# A minibinder at the strand edge of LolA

Target, the cell envelope biogenesis protein LolA from Hyphomicrobiales: MLVLGLGAAISAASPAMGPAWAQMDILGGGKKPAPATQAIDKAAPPARVATQDAAAAVRRANAYFNGVTTLVGDFTQTGNDGKKTSGTLSVQKPGKLRFEYDRPSPLEIIADGTSVAIRNRKLATQDLYFIGQTPLKFLLKQNIDLARDTKILDVTQGADVTTIKIEDKATFGGTSRISLVFNSSDFSLRNWVVTDPQGYETRVVLSNVDLRKAPDPGLFRINYDRTDNN

Starting binder, 79 residues: MEKITEEELIEFLKDHPEYKKMFEKLFTDDSKLIVEELKKEEDEDGNTNVYLRLLVYNGETGKPEEVSFFFLFKKEEEE

The site centers on a target strand running from A124 to F130, which pairs with the binder's third strand through backbone hydrogen bonds. Binder helix 2 lies against target F130 and Y224, while the binder's first two strands and the turn between them meet the target loop K169–T175. All structures and binding effects here come from computation, not measurement. Mutations always refer to the binder.

## The target loops and their surroundings

The first mutant, D45N, is predicted to boost binding. In the binder's turn, D45 forms a salt bridge with target K169 and a hydrogen bond with T175. Asparagine gives up the salt bridge, keeps the T175 bond and adds one to the backbone of K169. Its amide can donate hydrogen bonds, which may suit this loop, although the binder also moves on the target. D45N becomes the running best.

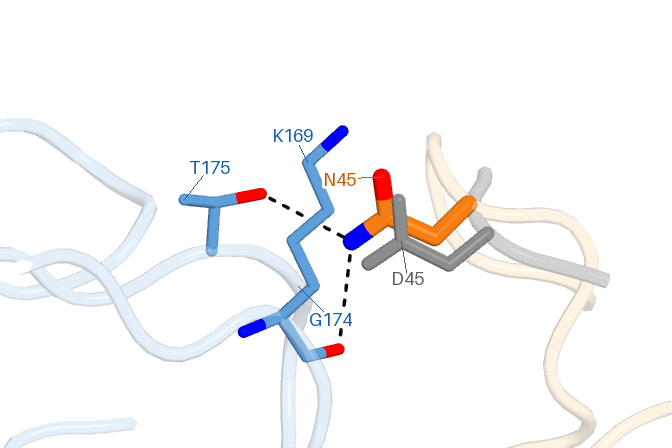
D45N beside target K169, G174 and T175, with the old side chain gray, the new one orange and target residues blue. Throughout, dashed lines are the polar contacts of just the one model drawn; the text goes by what most predictions agree on, which may be fewer bonds.

V56K, in strand 2, is predicted to be neutral. Valine has no lasting contact with the target, whereas lysine reaches the backbone of target Y224 and forms a salt bridge with D225. Losses elsewhere, including the salt bridge from binder E65 to target R119, may cancel the gain. Like every neutral mutant here, it is not carried forward.

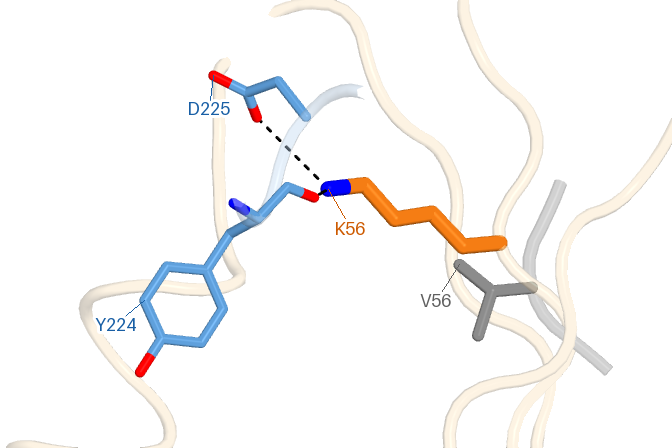
V56K with target Y224 and D225.

Predicted binding is also essentially unchanged by D29G. Neither residue at this loop position engages the target, and the contacts rearranged elsewhere bring no net benefit.

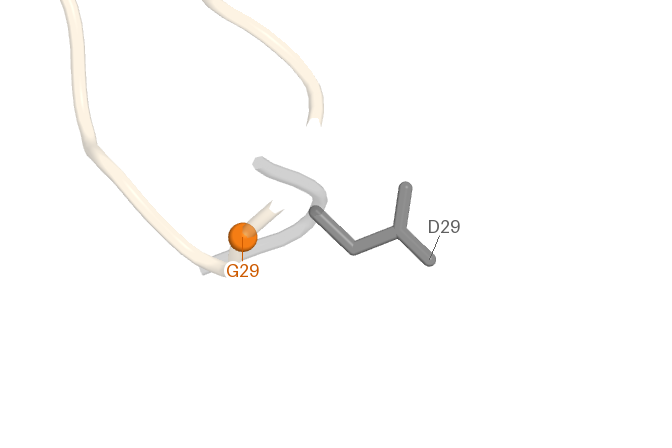
D29G, with the old binder overlaid on the new pose and no target residue near enough to draw.

Reversing the first mutation with N45D while adding N58W is predicted to be neutral. Aspartate loses the bond to the target K169 backbone. In another binder loop, tryptophan trades asparagine's contacts with target R226 for a backbone hydrogen bond and packing at Y224. The two effects may offset each other, but this mutant cannot separate them.

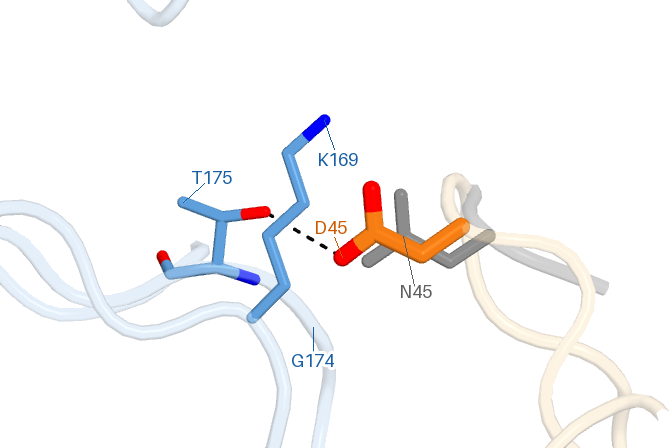
N45D near target K169, G174 and T175.

## Helix 2 and the second and third strands

Together, Y19V and L72K are predicted to diminish binding. In helix 2, valine still touches target F130, though with a smaller side chain. At the end of strand 3, L72 nestles among target Q133, A170 and T171. Lysine bonds to the backbone of K169 and T171, while binder N45 and N47 lose their own bonds to K169. Lysine may be competing with the turn, but either mutation could be responsible, and the pair is dropped.

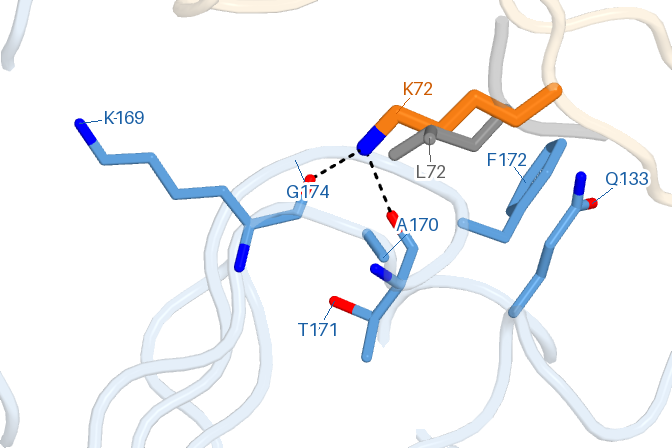
L72K among target Q133 and loop residues K169, A170, T171, F172 and G174.

E37D leaves predicted binding about where it was. This strand 1 glutamate only grazes target S14, so shortening it out of reach presumably costs little.

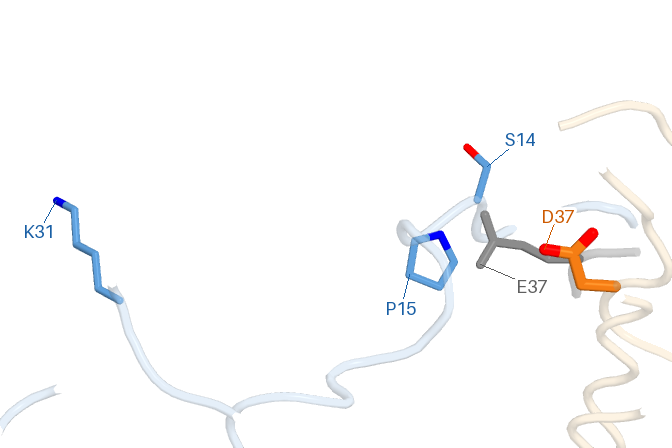
E37D near target S14, P15 and K31.

Y51V, in strand 2, is likewise predicted to be neutral. Valine meets target F172, where tyrosine had no regular partner. That hydrophobic contact comes with losses elsewhere, including some at target K169 and R226.

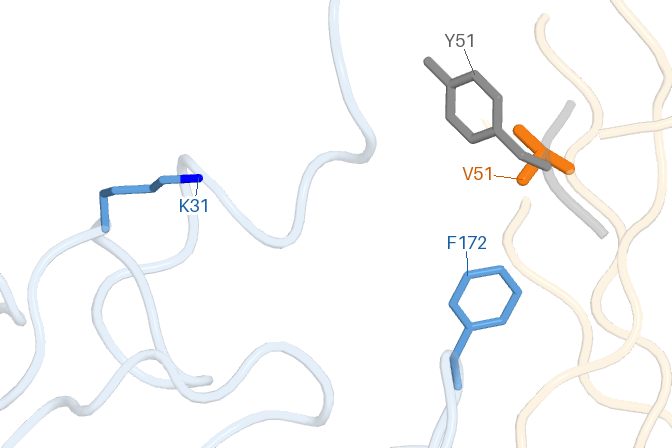
Y51V with target K31 and F172.

The mutant combining H16F and L72K is predicted to be strongly deleterious and is discarded. Loop position 16 stays clear of the target with either residue. K72 again bonds to the backbone of target K169 and T171, and again binder N45 and N47 let go of K169. The repetition casts suspicion on lysine, although L72K is never tested alone and H16F could affect the binder's own fold.

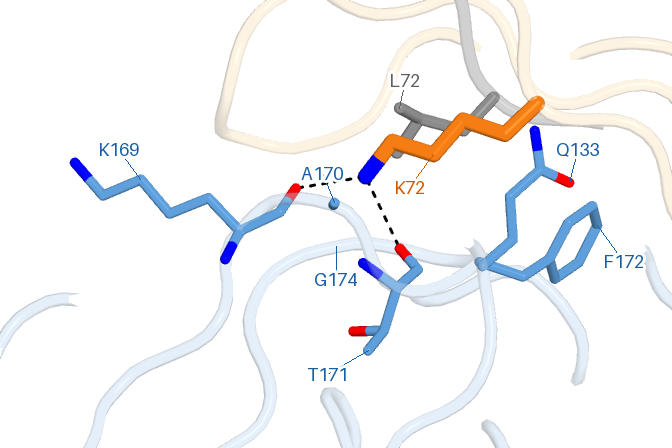
L72K beside target Q133 and the loop from K169 to G174.

## The strand pairing and its flanks

Combining L26Y with K63D has no appreciable predicted effect. In helix 2, tyrosine preserves leucine's contacts with target L128 and Y224 and adds a hydrogen bond to Q126. In the loop before strand 3, K63 only brushes target R226, and aspartate finds no partner there despite its complementary charge.

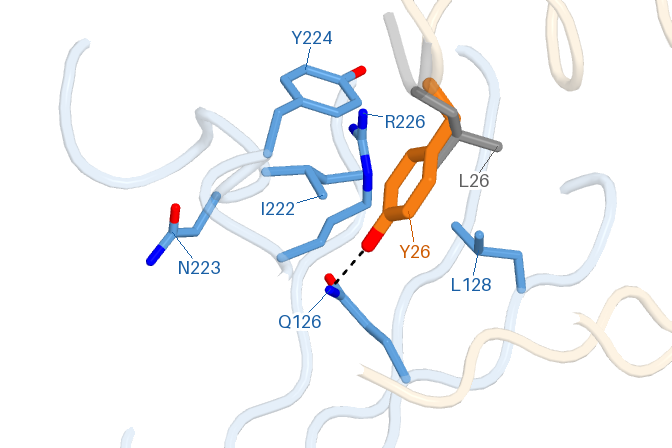
L26Y among target Q126, L128, Y224 and R226.

F23Y with E65L is predicted to be beneficial. Helix position 23 loses its contact with target L6. At the start of strand 3, glutamate's salt bridge with target R119 gives way to leucine lying against A124, T125 and Y224. Covering this patch with a nonpolar side chain plausibly outweighs an ion pair that must compete with water, though neither mutation is tested alone. This mutant, which retains N45, becomes the running best.

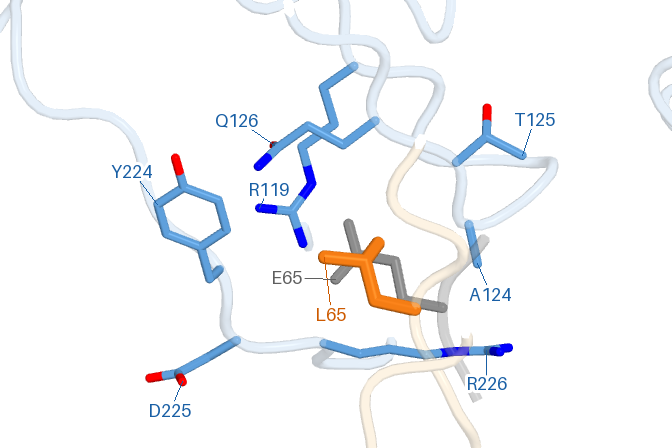
E65L with target R119, A124, T125, Y224 and R226.

F71K is predicted to diminish binding sharply and is not kept. This strand 3 phenylalanine has only marginal contact with target F172, and lysine rests against F130 instead. The contacts alone do not explain so large a loss. The ring may support the binder's structure, or a charge may sit poorly in these aromatic surroundings.

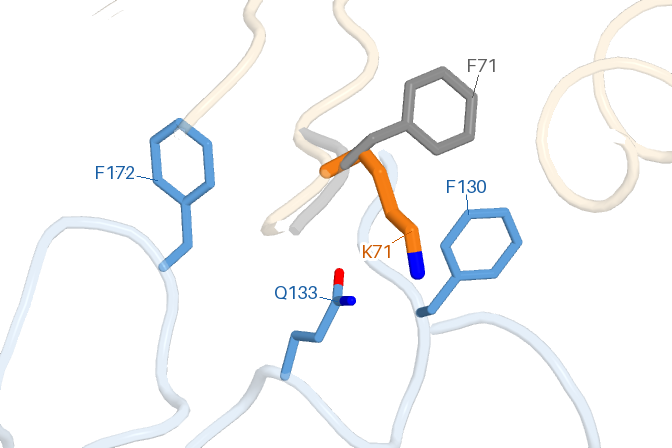
F71K near target F130, Q133 and F172.

For Y51V paired with E66Q, the prediction is neutral. Valine now only skims target F172. In strand 3, glutamine keeps glutamate's contact with target T125 and its backbone bonds to A124 and Q126, suggesting that the charge matters little.

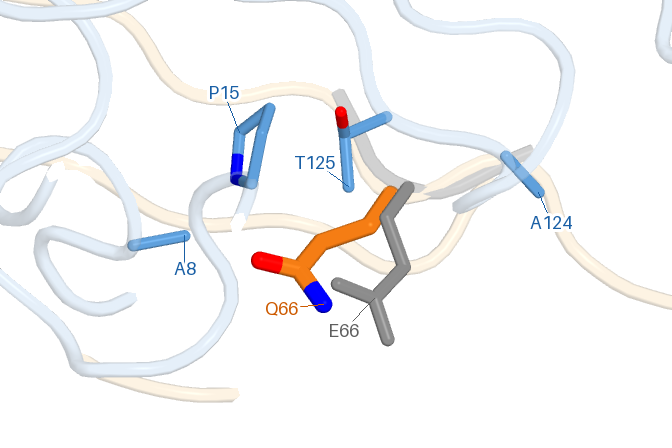
E66Q with target A124 and T125, and nearby A8 and P15.

M22D together with F70Q is predicted to be deleterious. In helix 2, methionine lies against target Y129 and F130. Aspartate exchanges this for hydrogen bonds to S115 and Y224, and brings its negative charge close to target D112. In strand 3, glutamine keeps the backbone pairing with target L128 and still touches Y129 and F172, but loses D127. Charge repulsion and reduced hydrophobic cover are both plausible causes, and the running best stands.

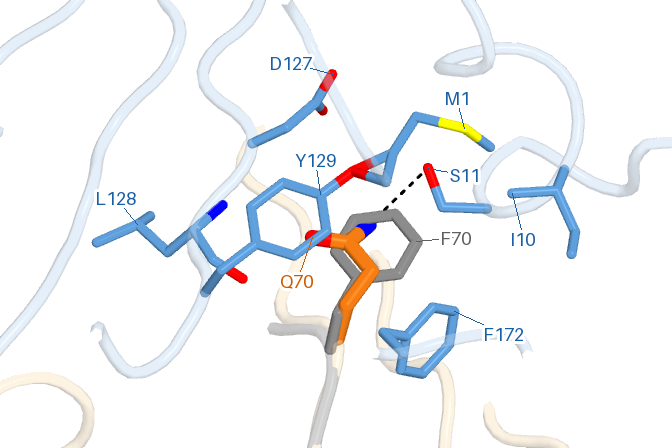
F70Q against target D127, L128, Y129 and F172.

Little changes in predicted binding with M1T and N49S. The binder's first residue makes no contact in either form. In strand 2, serine stays against target F172 but loses asparagine's bond to the G173 backbone, which therefore seems dispensable.

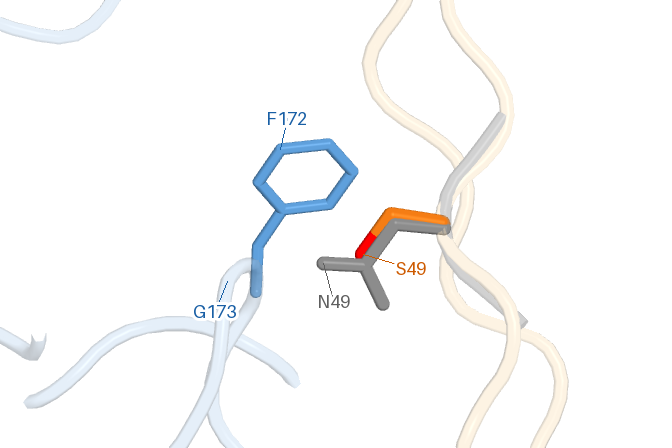
N49S near target F172 and G173, with the old binder overlaid on the new pose.

S68T, in the middle of strand 3, is predicted to be neutral. The backbone bonds to target Q126 and L128 persist, as expected for a residue well suited to strands.

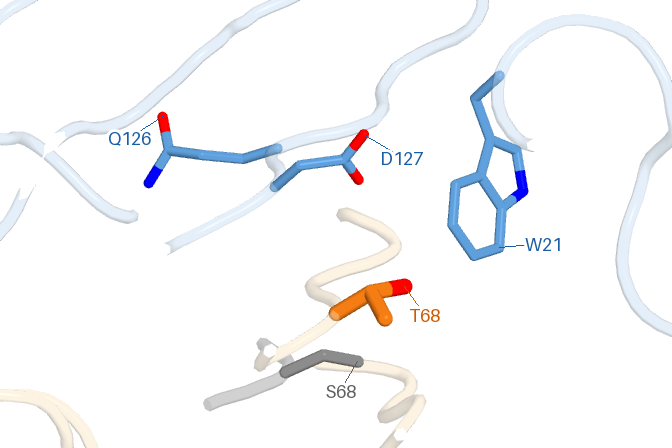
S68T with target W21, Q126 and D127.

At the same position, S68G is predicted to diminish binding and is set aside. Those backbone bonds survive here too, so they do not explain the difference. Glycine's flexibility probably makes the strand harder to hold in shape than it is with serine or threonine.

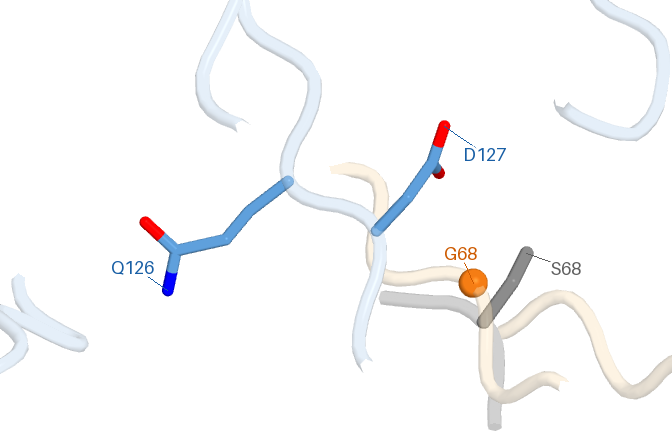
S68G beside target Q126 and D127.

## The whole interface

The best design overall carries F23Y, D45N and E65L. It is predicted to bind far better than the starting design, and its interface is modelled with confidence.

Final binder: MEKITEEELIEFLKDHPEYKKMYEKLFTDDSKLIVEELKKEEDENGNTNVYLRLLVYNGETGKPLEVSFFFLFKKEEEE

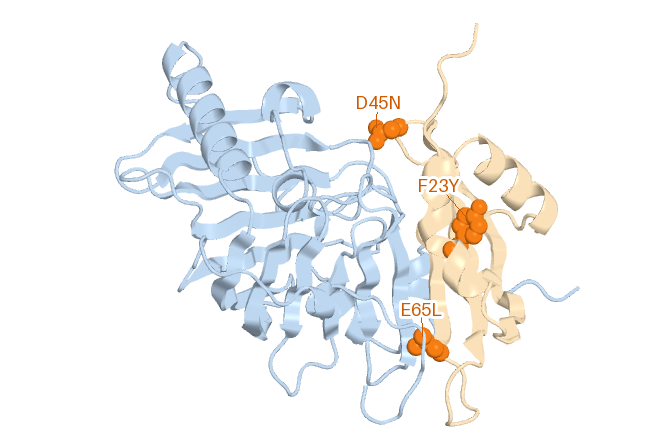
The final complex, with the target pale blue, the binder pale orange and the side chains that differ from the start as orange spheres.

The predictions favor a firm binder strand whose positions 66, 68 and 70 pair with the backbone of target A124, Q126 and L128. Position 66 accepts glutamate or glutamine, and position 68 takes serine or threonine but fares worse with glycine.

Around that strand, they favor nonpolar side chains: leucine at 65 against target A124, T125 and Y224, methionine at 22 against Y129 and F130, phenylalanine at 70 against Y129 and F172, and leucine at 72 by Q133 and T171. These preferences, like that for keeping tyrosine at 19, rest on paired mutations. Phenylalanine at 71, and asparagine at 45 facing the target's K169–T175 loop, have support from single mutations.

The predictions argue against lysine at 71 and, less certainly, against lysine at 72, glutamine at 70 or an acid at 22 near target D112. Extra hydrogen bonds and salt bridges often bring no predicted gain, especially when they displace existing contacts.